# Shaping a minibinder against an archaeal transcription factor

The target is a transcription factor from Candidatus Methanomassiliicoccus intestinalis, or possibly one domain of it.

Target sequence: MIKYKVAQLCQQDALSIIPIEKIAVDMEKTTEHLIKNGFLTENQTVMVTASKDKVIVSIYKNGRILVSGTTSKEAAEKIGREIYEIQEQKDACTSK

Starting binder: SARYMRLLRYLGEAYKEVAKEEGPSKKDLAEAAIIVEFVLKMAKSAKEMRRMGKRHAESAGFSKSKKRLVRNLVEKIIKKMNN

In silico complex, binder last:
Amino acid sequence: MIKYKVAQLCQQDALSIIPIEKIAVDMEKTTEHLIKNGFLTENQTVMVTASKDKVIVSIYKNGRILVSGTTSKEAAEKIGREIYEIQEQKDACTSK
Amino acid sequence: SARYMRLLRYLGEAYKEVAKEEGPSKKDLAEAAIIVEFVLKMAKSAKEMRRMGKRHAESAGFSKSKKRLVRNLVEKIIKKMNN
């Protein structure tokens, strides 16, 4: 499980999820997962952006995640854990 | 929307102005512009544009010089909005 911390940005409706350990986000796999789960998703090289309802999520290759449109730490953490779980999964077919 | 399209026009103008300045590589400027384009789509005010621009550049792991490019583009756009 990827460990992280959450920083709430005062004066803005946004929360930042910051991985404690170095990770590299698989941008294509993350994009495909978010599309499948009903997010309007764009892969923009430096970031993947996804939106659903009022929530906007920006995912960066270094594992930082910005969640806008909510003040709920729990909602932001749920989104962040879902994205980090994608990075942790190892397919049996890719295991050599 | 008409507002977003106007802001994109301002970004194009700001991009050309920054590109004439010595220093920035074409690659760095293009990456900065991508961040700014997203910020223009989401931000509802000049104050939000500044704060989101800074936040997204930091989260992207941009160098000090690329963070300055993002800020410079945002400030030029805000100046054009006020004219």

Every structure and outcome here is a computed prediction, with no laboratory measurement behind it.

## The binder's second and third helices

The first mutant, Met42 to Asn in helix 2, is a poorer predicted binder than the starting design. Met42 rests against target Ile56, a nonpolar neighbor that a short amide probably suits less well. The mutant cannot be placed reliably, so its own contacts are unknown.

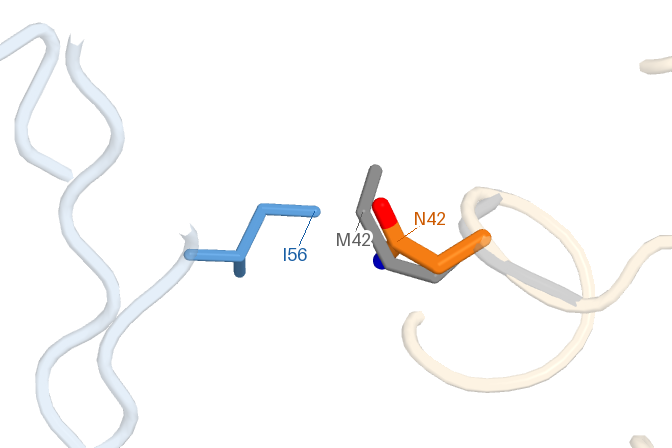
Met42 to Asn, overlaid on the earlier pose beside target Ile56, with the old side chain gray, the new one orange and the target's residues blue. These views use one predicted model apiece and draw its polar contacts as dashes; a bond that most other predictions lack is treated as absent in the text.

Glu31 to Asp in helix 2, together with Arg51 to Gln in helix 3, leaves predicted binding about the same. Asp31 keeps both the negative charge and the contact with target Val46. Arg51 hydrogen-bonds to target Gln11 and lies against Gln11 and Gln12, whereas Gln51 only grazes Gln12; binder Ser59 also loses touch with target Arg64. These losses seem affordable, unless Asp31 offsets them. The starting design remains the incumbent, the best so far.

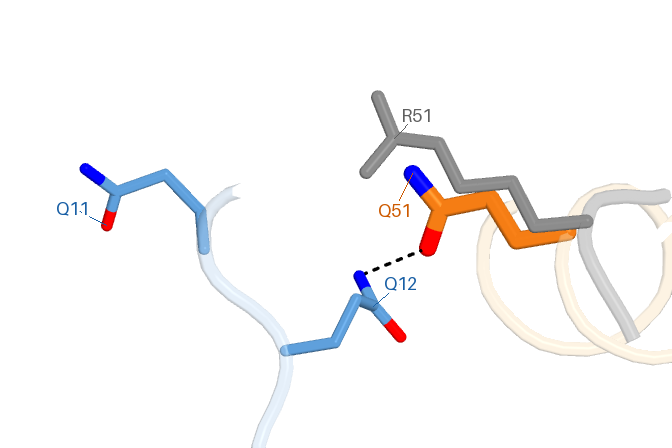
Arg51 to Gln, with target Gln11 and Gln12.

Combining Arg51 to Leu with His56 to Asn, both in helix 3, is predicted to impair binding, and no dependable pose emerges. Leucine cannot make arginine's hydrogen bond to target Gln11. Asparagine may be too small to replace His56, which hydrogen-bonds to target Tyr60 and packs against it and Leu66. Either mutation could be responsible.

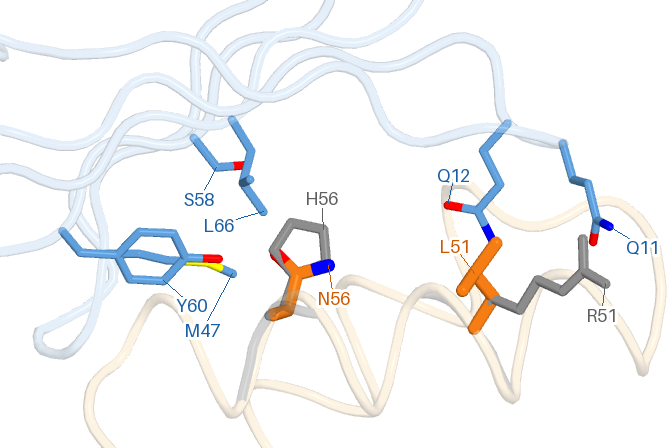
His56 to Asn and Arg51 to Leu, overlaid on the earlier pose, with target Gln11, Gln12, Met47, Ser58, Tyr60 and Leu66.

Ser59 to Met, in helix 3, gives a far better predicted binder. Serine touches target Tyr60, Arg64 and Leu66 and makes a backbone hydrogen bond to Asn62. Methionine keeps all this and reaches target Ser16 and Ile65, while binder Glu58 gains a backbone hydrogen bond to target Arg64. The long, flexible side chain probably fills space over the target's strands that serine leaves empty. This mutant becomes the incumbent.

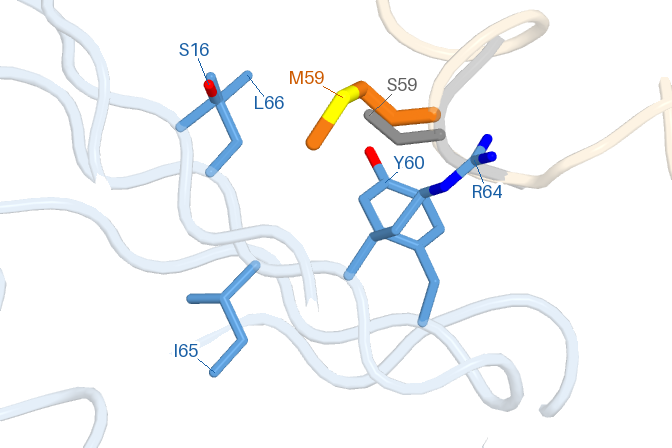
Ser59 to Met, with target Ser16, Tyr60, Arg64, Ile65 and Leu66.

## Around target Val46 and Arg64

Phe62 to Met, in a binder loop, is predicted to impair binding. The ring leans on target Val46, while methionine finds no lasting contact. A broad, rigid side chain seems to suit this spot better than a flexible one.

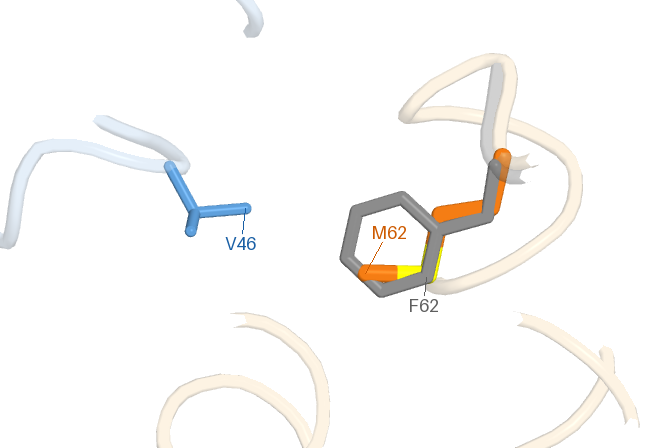
Phe62 to Met, with target Val46.

Changing Glu31 to Pro makes a poorer predicted binder. Contact with target Val46 dwindles to a graze, and proline, lacking a backbone amide hydrogen, may also disturb helix 2.

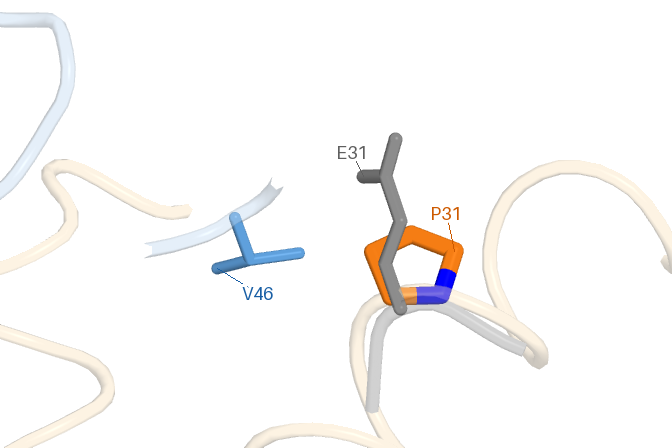
Glu31 to Pro, with target Val46.

The mutant carrying Met42 to Lys and Met59 to Leu is a far poorer predicted binder, with no trustworthy pose. Lysine would bring a charge beside target Ile56, and the branched leucine may not match methionine's reach toward target Ser16 and Ile65. Their effects cannot be separated.

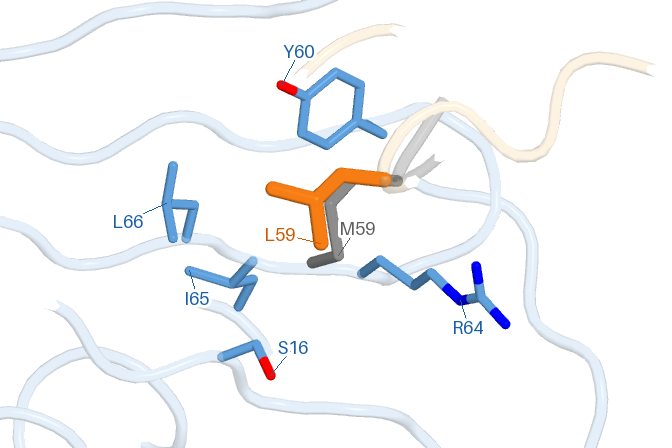
Met59 to Leu, with target Ser16, Tyr60, Arg64, Ile65 and Leu66.

Glu31 to Arg is predicted to impair binding. Arginine still meets target Val46, and binder Arg51 even picks up contact with target Gln11, so the contacts do not explain the decline. The reversed charge might.

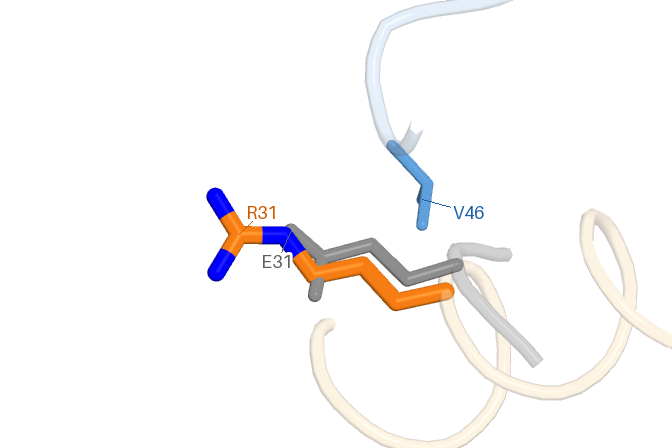
Glu31 to Arg, with target Val46.

With Glu58 to Asp in helix 3, predicted binding is essentially unchanged, and the incumbent keeps Glu58. The hydrogen bond to target Arg64 survives, as expected for one made through the backbone.

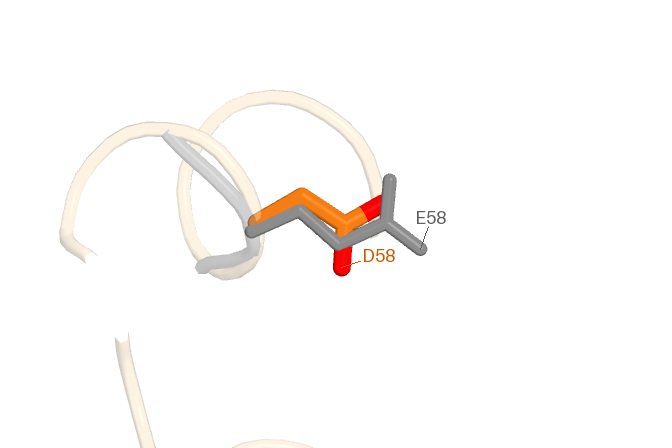
Glu58 to Asp, with no target residue near enough to draw.

Glu31 to Leu yields a poorer predicted binder, although leucine too sits against target Val46. Nonpolar contact alone apparently does not satisfy this position. Only aspartate, tested in a double mutant, is tolerated, which suggests a preference for an acid even though no charged target partner is evident.

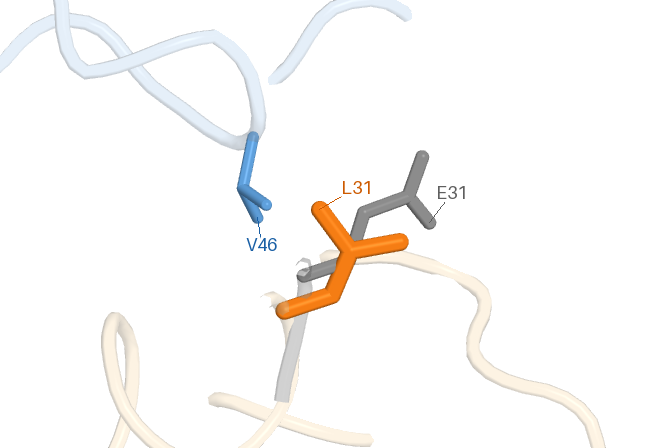
Glu31 to Leu, with target Val46.

## Helix 3 and the target's Leu9 to Gln12 loop

Together, Glu48 to Tyr and Arg51 to Tyr are predicted to improve binding, and both enter the incumbent. Glu48 has no stable partner on the target, but Tyr48 meets target Gln12. Arg51 by now touches only that glutamine, whereas Tyr51 also covers target Leu9 and hydrogen-bonds to the backbone of Cys10.

Elsewhere, binder Met52 gains target Leu9 and Gln12, binder Ile35 gains target Tyr60, and binder Arg55 loses its hydrogen bond to target Gln12. A ring tipped with a hydroxyl plausibly suits this partly polar loop, though neither tyrosine can be credited alone.

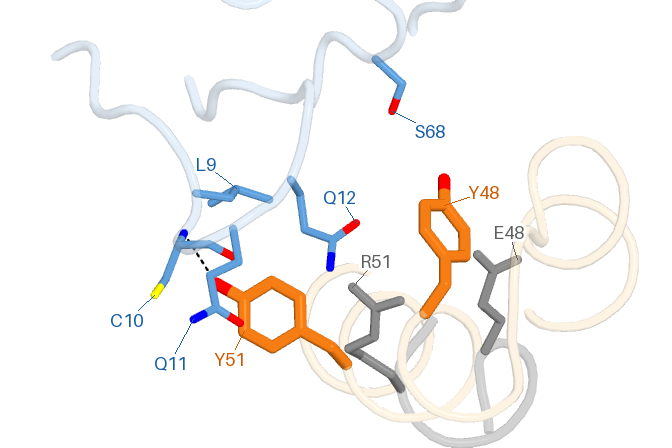
Arg51 to Tyr and Glu48 to Tyr, with target Leu9, Cys10, Gln11, Gln12 and Ser68.

Tyr51 to Trp with Ala60 to Gln produces a far poorer predicted binder whose placement is uncertain. Tryptophan is bulkier than tyrosine and lacks its hydroxyl, so it may fit the target loop badly. Glutamine may crowd the spot where binder Ala60 meets target Tyr60. Either or both could matter.

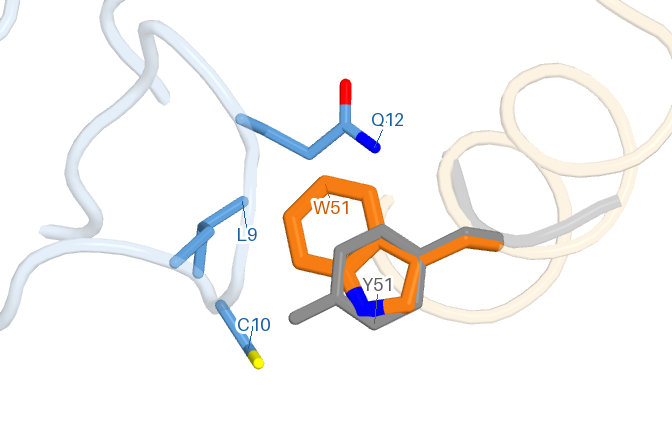
Tyr51 to Trp, overlaid on the earlier pose, with target Leu9, Cys10 and Gln12.

## The target's strands from Met47 to Tyr60

Ile35 to Met, in helix 2, is predicted to impair binding. Isoleucine spans target Met47 and Tyr60, but methionine holds only Met47, and binder Met59 slips away from target Ile65. The compact, branched shape seems to fit better here.

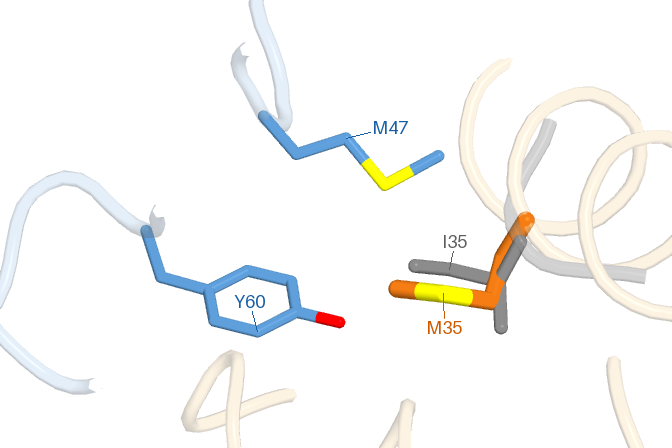
Ile35 to Met, with target Met47 and Tyr60.

A turn further along helix 2, Phe38 to Asn makes a better predicted binder and is carried forward. The ring covers target Met47, Thr49, Ile56 and Ser58; asparagine packs only against Met47 but hydrogen-bonds to Ser58. Binder Lys41, Met42 and Met52 gain contacts with target Ile56, Gly69 and Ala14 respectively, while binder Met59 loses target Ile65. The small amide may both satisfy the serine hydroxyl and let its neighbors settle closer.

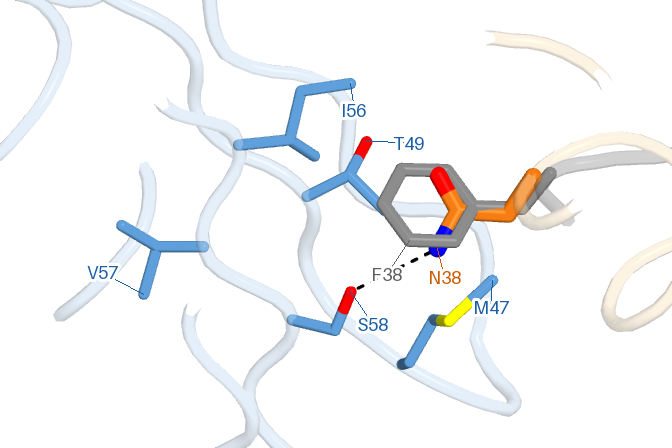
Phe38 to Asn, with target Met47, Thr49, Ile56, Val57 and Ser58.

Lys41 to Arg, also in helix 2, makes no appreciable difference to predicted binding, so Lys41 stays. Both side chains lie along target Ile56, and arginine adds a hydrogen bond to target Ser51. That bond may merely replace one with water.

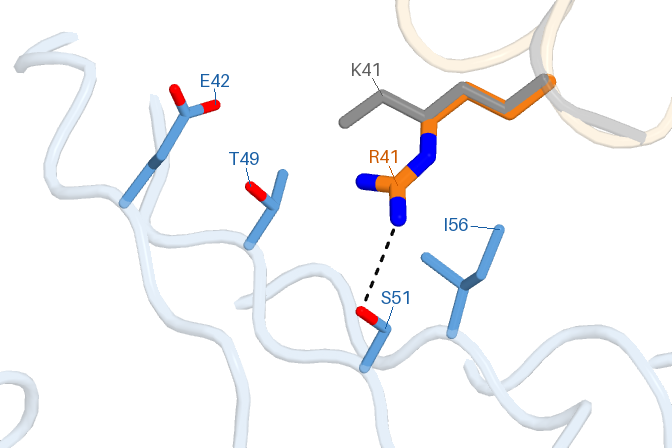
Lys41 to Arg, with target Glu42, Thr49, Ser51 and Ile56.

Ala60 to Ile, in helix 3, is predicted to impair binding severely. Isoleucine keeps target Tyr60 and adds Val46, but binder Ile35 and Phe62 lose their respective contacts with those same residues. The extra bulk seems to displace its neighbors.

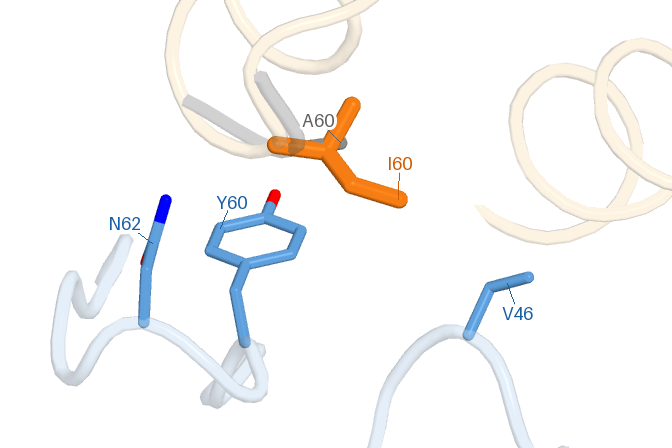
Ala60 to Ile, with target Val46, Tyr60 and Asn62.

## The interface as a whole

The best design carries Phe38 to Asn, Glu48 to Tyr, Arg51 to Tyr and Ser59 to Met. It is a far better predicted binder than the start, with a confidently modelled interface.

Final binder: SARYMRLLRYLGEAYKEVAKEEGPSKKDLAEAAIIVENVLKMAKSAKYMRYMGKRHAEMAGFSKSKKRLVRNLVEKIIKKMNN

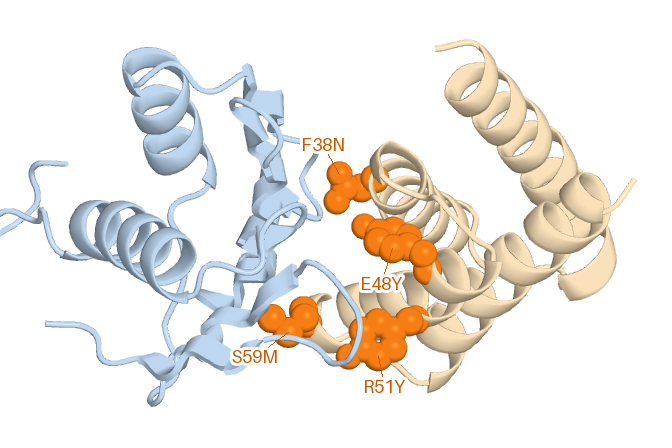
The final complex, with the target pale blue, the binder pale orange and side chains that differ from the start as orange spheres.

The predictions favor two helices laid against the target's strands and nearby loops. On helix 3, they favor a long, flexible methionine at 59, which in the final model touches target Ser16, Ile18, Tyr60 and Arg64. Beside it, binder His56 hydrogen-bonds to target Tyr60, and binder position 60 stays small. Binder Tyr51 and Met52 cover target Leu9 and Gln12. Tyr48 accompanies Tyr51 but keeps no steady contact in the final model.

On helix 2, they favor a branched isoleucine at 35, a small hydrogen-bonding residue at 38 facing target Ser58, a nonpolar methionine at 42 against target Ile56, and probably an acid at 31. In the binder's loop, they favor an aromatic ring at 62 over target Val46. Conservative swaps at binder positions 41 and 58 change little. The predictions weigh against bulk at 60, polar or charged side chains at 42, loss of the acid at 31, and methionine in place of Ile35 or Phe62.